# Designing a nanobody against YoeB

The target is the putative mRNA interferase YoeB from Mucilaginibacter.

Target sequence: MEVIYRIIFYKEAQKDIEHWQKSGNKQAIKKISDIVEALQRNPYSKSPGDPEKLKYTDGYSRRIDRKNRITYEINDMAKEVIIFSMRGHYDDK

Starting nanobody, numbered sequentially along the chain: QVQLQESGGGLVQAGGSLRLSCAASGNPFDINNLGWYRQAPGKEREFVAAILLLDIKLYADSVKGRFTISRDNAKNTVYLQMNSLKPEDTAVYYCASYNSDYWGQGTQVTVSS

Modelled complex:
């Protein structure tokens, strides 16, 4: 069986989950779900969400919509993907 | 703490269906991110399916299309609908927290040919 990565939501990402639940934005929630499913199977996959390597950290982002991205890091040794945020444009400042 | 109790296991013929339930209580974050794992004799425990916050649903390739995970938030209960069962699905099925190390006692599923 292929190795599956565990998805871990960091503290800021947990707050972002509450935002998305209250928003009722079904399209964004669906996009987040598709991204998380892809990350579990292969965090280095090329879709969905136009993955990008971040300039100033050891992380990546994927697009939820025009205003929002998911930011995450990959721990290959532990087989974990750590999601740091799911709101706003990540700006490594 | 977190308490998880599985039910719904049993003996079923190949091609049949079963519905497993996991009743959960405890920490809201842990009980809102639950998964199913299974272990057959002599094999390692393997991931089957999970339901996370935002109703994000994850499936192992071996069960995708045959198993459906769902949740009843009012009852704090997660369900695993298992259709088109095969003998290789025979295992003890465990409900577990997805992001921490809380486990139920397990429920036996046996699929006869």
């Amino acid at each position: 069986m292929e190795v599956i990565y565990r998805i871990i939501f960091y503290k800021e990402a947990q707050k972002d989950i509450e935002h998305w639940q209250k928003s009722g934005n079904k399209q964004a929630i669906k996009k987040i779900s598709d991204i998380v499913e892809a990350l579990q199977r292969n965090p280095y996959s090329k879709s969905p969400g136009d993955p990008e390597k971040l300039k100033y950290t050891d992380g990546y982002s994927r697009r939820i919509d025009r205003k929002n991205r998911i930011t995450y890091e990959i721990n290959d040794m532990a087989k974990e993907v750590i999601i740091f945020s799911m709101r706003g444009h990540y700006d490594d400042k | 703490q977190v308490q998880l109790q599985e039910s719904g296991g049993g003996l079923v013929q190949a091609g049949g269906s079963l519905r497993l339930s996991c009743a959960a209580s405890g920490n809201p974050f842990d009980i809102n991110n639950l998964g199913w794992y299974r272990q057959a004799p002599g094999k390692e425990r393997e991931f089957v399916a999970a339901i996370l916050l935002l109703d994000i649903k994850l499936y192992a390739d071996s069960v995708k299309g045959r198993f459906t995970i769902s949740r009843d938030n009012a009852k704090n209960t997660v369900y695993l609908q298992m259709n088109s069962l095969k003998p290789e699905d025979t295992a003890v099925y465990y409900c577990a927290s997805y992001n921490s190390d809380y486990w139920g006692q397990g429920t036996q599923v046996t699929v006869s040919s």

All structures and outcomes here are computed predictions, and none has been tested experimentally.

## Design 1

Q: How does I56M + Y98E + D101G compare with the starting nanobody?

A: It is predicted to improve binding and becomes the working design. In CDR2, I56 touches target S33 and V36, while the longer, flexible methionine also reaches target F9 and I32, plausibly filling a hydrophobic gap. In CDR3, E98 gives up the tyrosine's contacts with target I7, but stays against target R6 and adds a backbone hydrogen bond to it. G101 only grazes that arginine. Binder F29 and L53 also gain contacts. With three mutations made together, none can take sole credit.

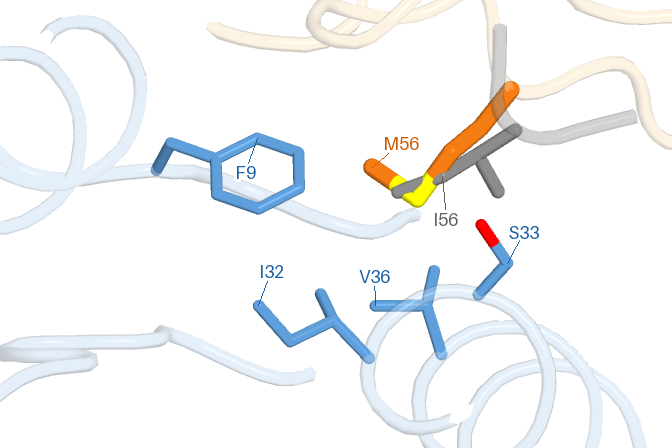
I56M beside target F9, I32, S33 and V36, with the old side chain in gray, the new one in orange and target residues in blue. Only one of the repeated predictions is pictured each time, with dashes for its possible hydrogen bonds; the text counts only contacts that most of the models share.

## Design 2

Q: What does F29Q + N99F do to the working design?

A: Predicted affinity falls sharply, and no reliable bound structure emerges. F29, in CDR1, had rested against target Y10, K11 and Q14. N99, in CDR3, had touched target I8 and hydrogen-bonded to the backbone of target F9. Losing either the aromatic ring or the small polar side chain could be responsible.

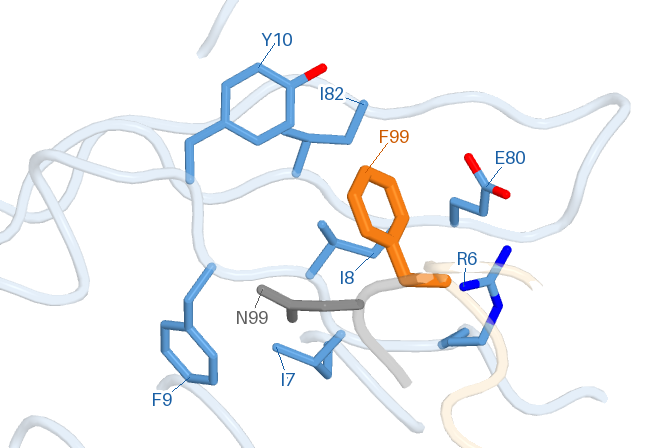
N99F near target I7, I8 and F9, overlaid on the working design's pose.

## Design 3

Q: How does L54Y + S100W fare?

A: The pair is computed to be strongly unfavorable, and its placement on the target is uncertain. L54, in CDR2, had nestled among target I17, W20, Q21 and I32, a largely nonpolar site that tyrosine may crowd. S100, in CDR3, had only brushed target R6, and tryptophan adds considerable bulk there too.

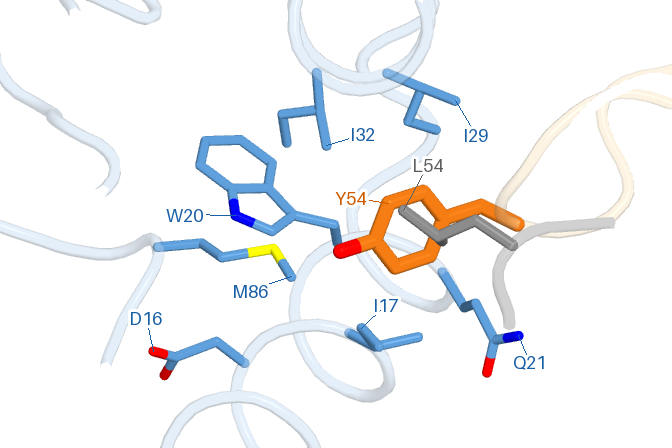
L54Y among target I17, W20, Q21 and I32.

## Design 4

Q: What follows from N33R + E98F?

A: Predicted affinity decreases greatly, with no dependable model of the complex. Binder N33, in CDR1, had lain against target F9, and E98 against target R6. Arginine may be too long for the first site, while phenylalanine removes a negative charge beside the target's arginine.

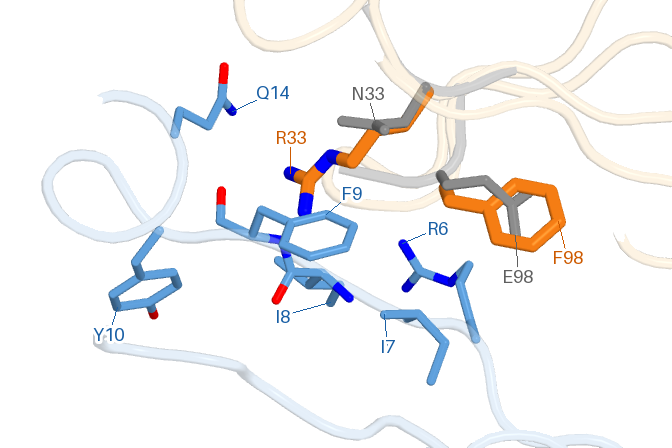
E98F and N33R near target R6, F9 and Q14, overlaid on the working design's pose.

## Design 5

Q: What is the effect of F29W + M56L + L58Y?

A: These mutations are predicted to weaken binding severely, leaving the binding mode unresolved. All three reshape existing contacts: F29 with target Y10, K11 and Q14, M56 with the patch around target F9, and CDR2's L58 with target E37 and Q40. Keeping side chains largely hydrophobic seems insufficient when their shapes change.

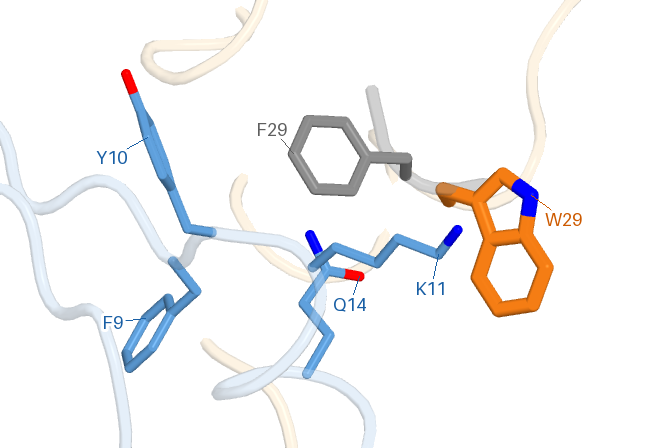
F29W near target Y10, K11 and Q14, overlaid on the working design's pose.

## Design 6

Q: What happens with F29E alone?

A: Predicted affinity falls steeply. Glutamate loses the ring's contacts with target Y10 and K11 and only skims target Q14. Binder L54 also loses target W20 and I32, and M56 loses target F9. Two polar links appear, a hydrogen bond from binder N33 to the target I7 backbone and a salt bridge from E98 to target R6, but they evidently do not compensate. The ring probably helps seat the wider hydrophobic interface.

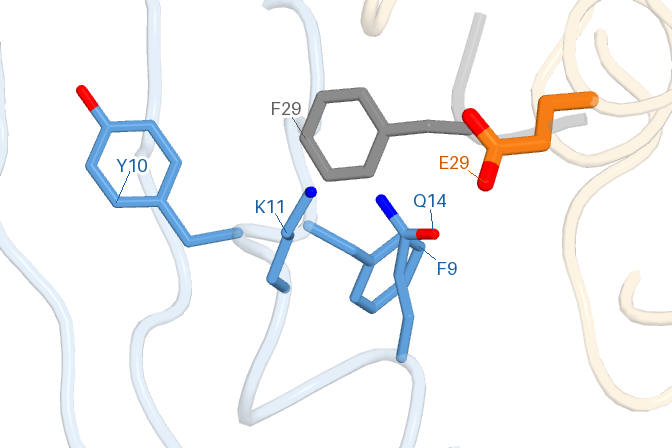
F29E beside target F9, Y10, K11 and Q14.

## Design 7

Q: Does N33S make a difference?

A: Predicted affinity is essentially unchanged, so the working design keeps N33. The shorter serine makes only faint contact with target F9. Binder L52 gains target I7 and L53 gains target F9, while N99 loses target I8. These shifts may roughly cancel.

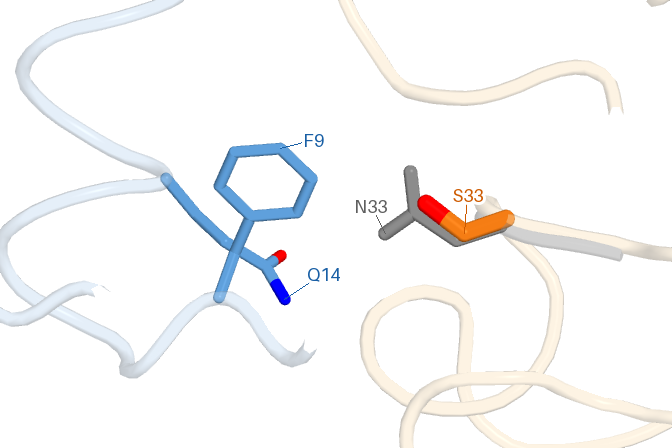
N33S near target F9 and Q14.

## Design 8

Q: What does N32D + L53V do?

A: Predicted affinity rises substantially, and both mutations enter the working design. In CDR2, L53 had touched target Q14 and I17. Valine keeps I17 and exchanges Q14 for target F9, so this compact side chain now meets two hydrophobic partners. In CDR1, N32 had grazed target Q14, whereas D32 has no lasting target contact. Binder F29 loses target Y10. A snugger valine fit is plausible, but an indirect contribution from aspartate cannot be excluded.

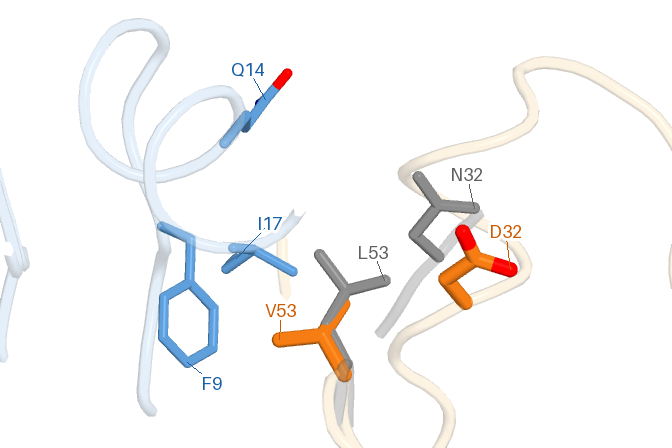
L53V and N32D near target F9, Q14 and I17.

## Design 9

Q: How does L54Q + L58G + N99D compare?

A: It is predicted to impair binding severely, and no trustworthy pose is found. Glutamine brings a polar group to the site by target I17 and W20. Glycine removes the side chain lying against target E37 and Q40. Aspartate, unlike asparagine, cannot donate a side-chain hydrogen bond to the backbone around target F9. Any of these could contribute.

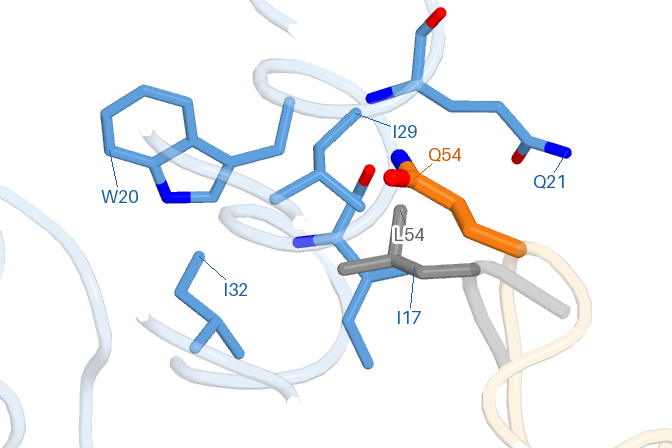
L54Q among target I17, W20, Q21 and I32, overlaid on the working design's pose.

## Design 10

Q: What comes of F29Y + L54F?

A: The combination is computed to be highly unfavorable. Y29 touches target Y10 and K11 in place of Q14. F54 keeps all of leucine's partners and adds target I29. However, binder L52 loses target F9, and M56 loses target F9 and I32. Extra bulk may be lifting CDR2 away from the target.

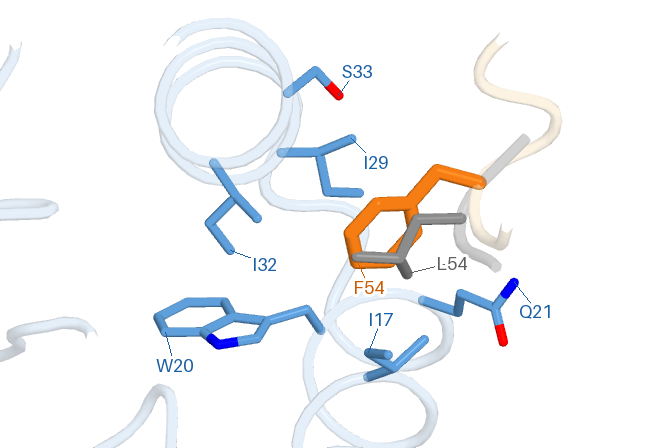
L54F among target I17, W20, Q21, I29 and I32.

## Design 11

Q: What about N33F + E98Y + N99V?

A: Predicted affinity decreases sharply, and the nanobody cannot be placed with confidence. Three polar residues that had contacted target R6, I8 and F9 give way to more hydrophobic ones. Valine has no side-chain hydrogen-bonding group for the target's strand, and the two rings may crowd it.

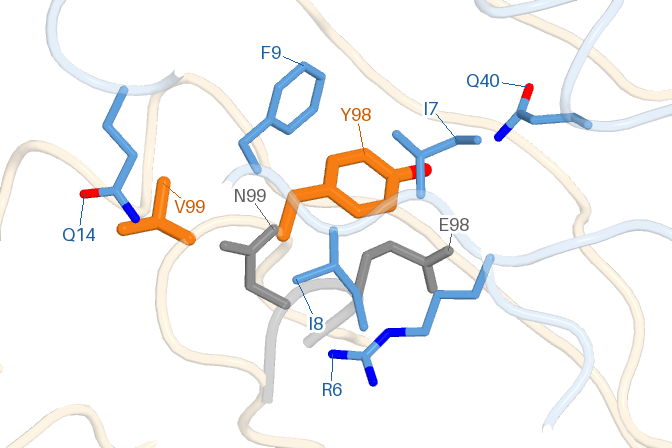
E98Y and N99V near target R6, I7, I8 and F9.

## Design 12

Q: How does N33H + L52F + V53G perform?

A: It is predicted to weaken binding greatly, with no reliable docking position. All three original residues had touched target F9, with CDR2's L52 also meeting target I7 and V53 meeting target I17. Adding two rings and removing the valine side chain probably spoils a close fit.

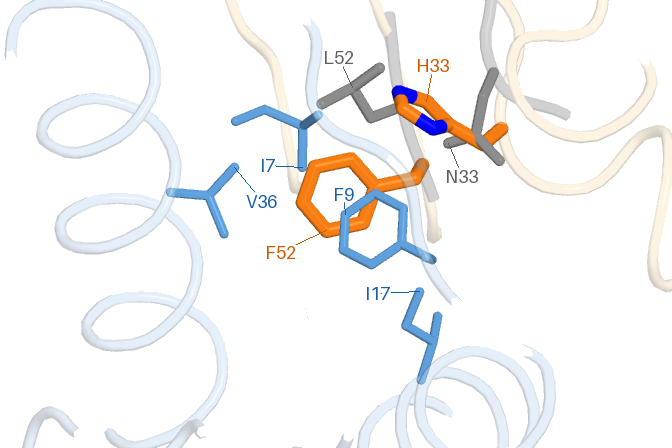
L52F and N33H near target I7, F9, I17 and V36.

## Design 13

Q: What does L54F do by itself?

A: Predicted affinity falls markedly. The ring reaches target I29 but loses target I32. As in design 10, binder L52 and M56 lose target F9, and M56 also loses target I32. L54F is therefore enough to cause these losses without F29Y. The site seems too tight to take a ring without displacing the neighboring residues.

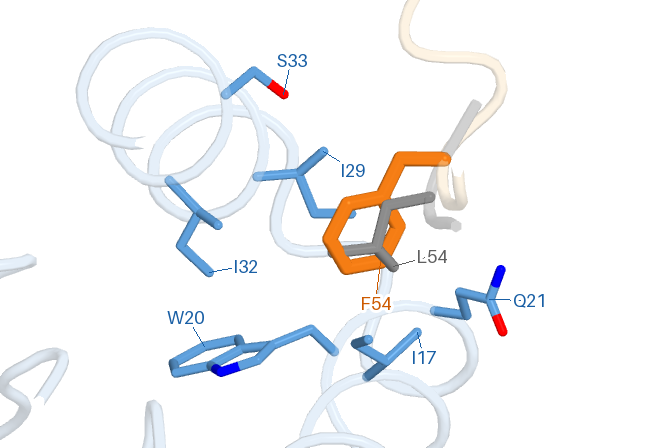
L54F beside target I17, W20, Q21, I29 and I32.

## Design 14

Q: What does N33S do now that the binder has D32 and V53?

A: It is predicted to strengthen binding and joins the working design. Serine again makes only light contact with target F9. Binder F29 gains target Y10 and loses target Q14, L54 loses target I32, and N99 loses target I8. These contacts do not explain the gain. The same mutation was neutral in design 7, so its effect appears to depend on its neighbors.

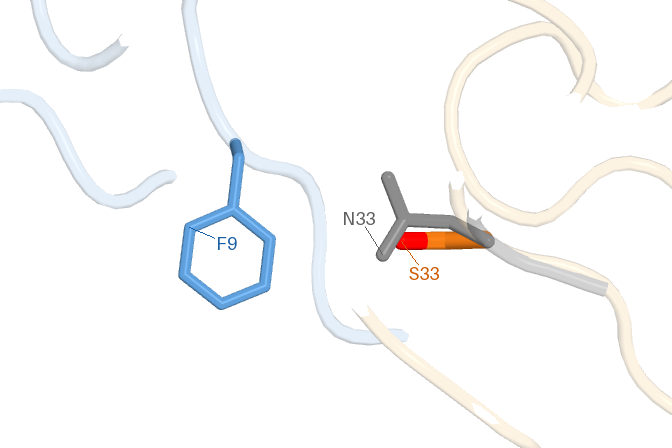
Binder N33S beside target F9.

## Design 15

Q: What is the result of E98K + N99G + G101S?

A: Predicted affinity decreases dramatically, and the bound arrangement becomes uncertain. Lysine puts a positive charge where E98 had met target R6, which may cause repulsion. Glycine removes the asparagine that had hydrogen-bonded to the target F9 backbone. Position 101 had been peripheral, though its share is unknown.

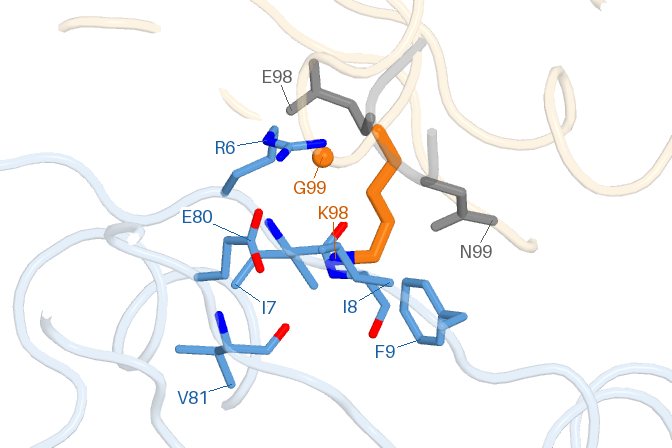
E98K and N99G near target R6, I7, I8 and F9, overlaid on the working design's pose.

## Design 16

Q: How does the binder respond to S33Y + V53I + Y59Q?

A: This set is computed to be very unfavorable and yields no convincing complex. Tyrosine and isoleucine both add volume beside target F9, where room may be limited. Y59, in CDR2, had formed a backbone hydrogen bond to target R41. Glutamine could in principle keep that bond, so its role is unclear.

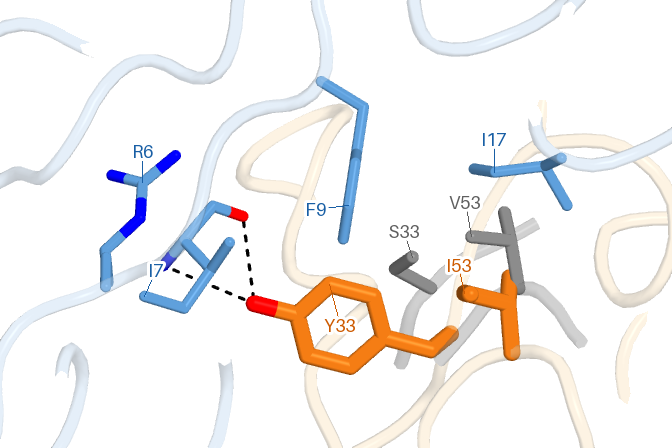
V53I and binder S33Y near target I7, F9 and I17.

## Design 17

Q: What happens with F29H + N99L + G101Y?

A: These mutations are predicted to impair binding heavily, with no well-defined pose. Histidine is smaller and more polar than the ring that had covered target F9, Y10 and K11. Leucine lacks asparagine's hydrogen-bonding amide, and tyrosine adds bulk near target R6. Their effects cannot be separated.

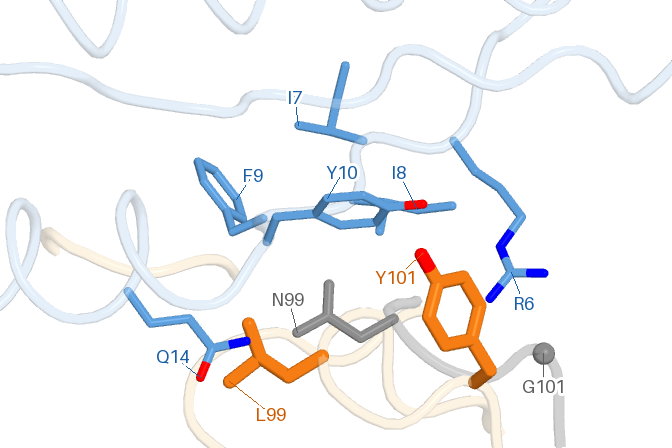
N99L and G101Y near target R6, I7, I8 and F9.

## Design 18

Q: What does L54V + M56I do?

A: Predicted affinity falls a long way. V54 keeps target I17 and Q21 but no longer reaches target W20. I56 keeps target S33 and V36 but loses target F9 and I32, reversing the extension seen in design 1. Binder N99 regains target I8. Both new side chains branch close to the backbone and appear too short to fill their sites.

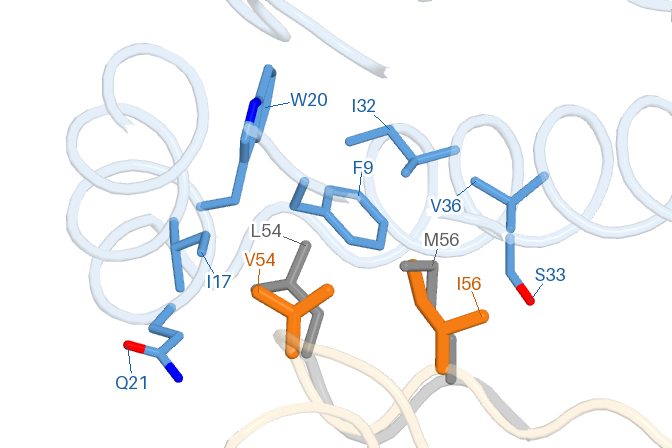
M56I and L54V near target F9, I17, W20, I32, S33 and V36.

## The best design and what YoeB wants

Design 14 is the best overall, carrying N32D + N33S + L53V + I56M + Y98E + D101G. Its predicted affinity is far above that of the starting nanobody, and its interface is modelled with confidence.

Final sequence: QVQLQESGGGLVQAGGSLRLSCAASGNPFDIDSLGWYRQAPGKEREFVAAILVLDMKLYADSVKGRFTISRDNAKNTVYLQMNSLKPEDTAVYYCASENSGYWGQGTQVTVSS

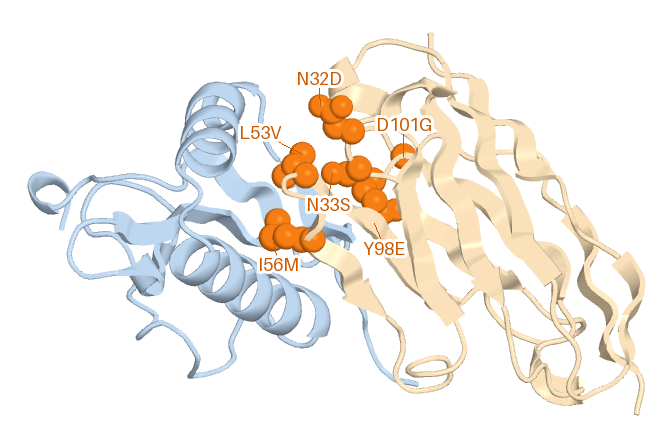
The whole final complex, with the target in pale blue, the binder in pale orange and side chains that differ from the start as orange spheres.

The predictions favor closely fitted hydrophobic side chains around target F9. Binder F29 supplies an aromatic ring there that extends to target Y10 and K11. In CDR2, L52 and the compact V53 bridge from target F9 to target I7 and I17, and the long M56 reaches target F9, I32, S33 and V36. Leucine suits position 54, against target I17, W20 and Q21, while position 33 favors a small polar residue such as serine.

Along the target's strand, the favored CDR3 is polar, with E98 beside target R6 and N99 hydrogen-bonded to the target F9 backbone. On the other flank, binder F47 meets target I4 and Q40, L58 meets target E37 and Q40, and the Y59 backbone bonds to target R41. Framework D61 and K64 form salt bridges with target R41 and E37, respectively, although each also sits near a like charge. The framework residues were never varied.

The clearest things to avoid are glutamate at binder position 29 and phenylalanine at 54, each predicted to weaken binding greatly on its own. The predictions also disfavor bulk at 33, shorter side chains at 54 and 56, and replacing N99, but those mutations were only tried in combinations, so their individual costs remain uncertain.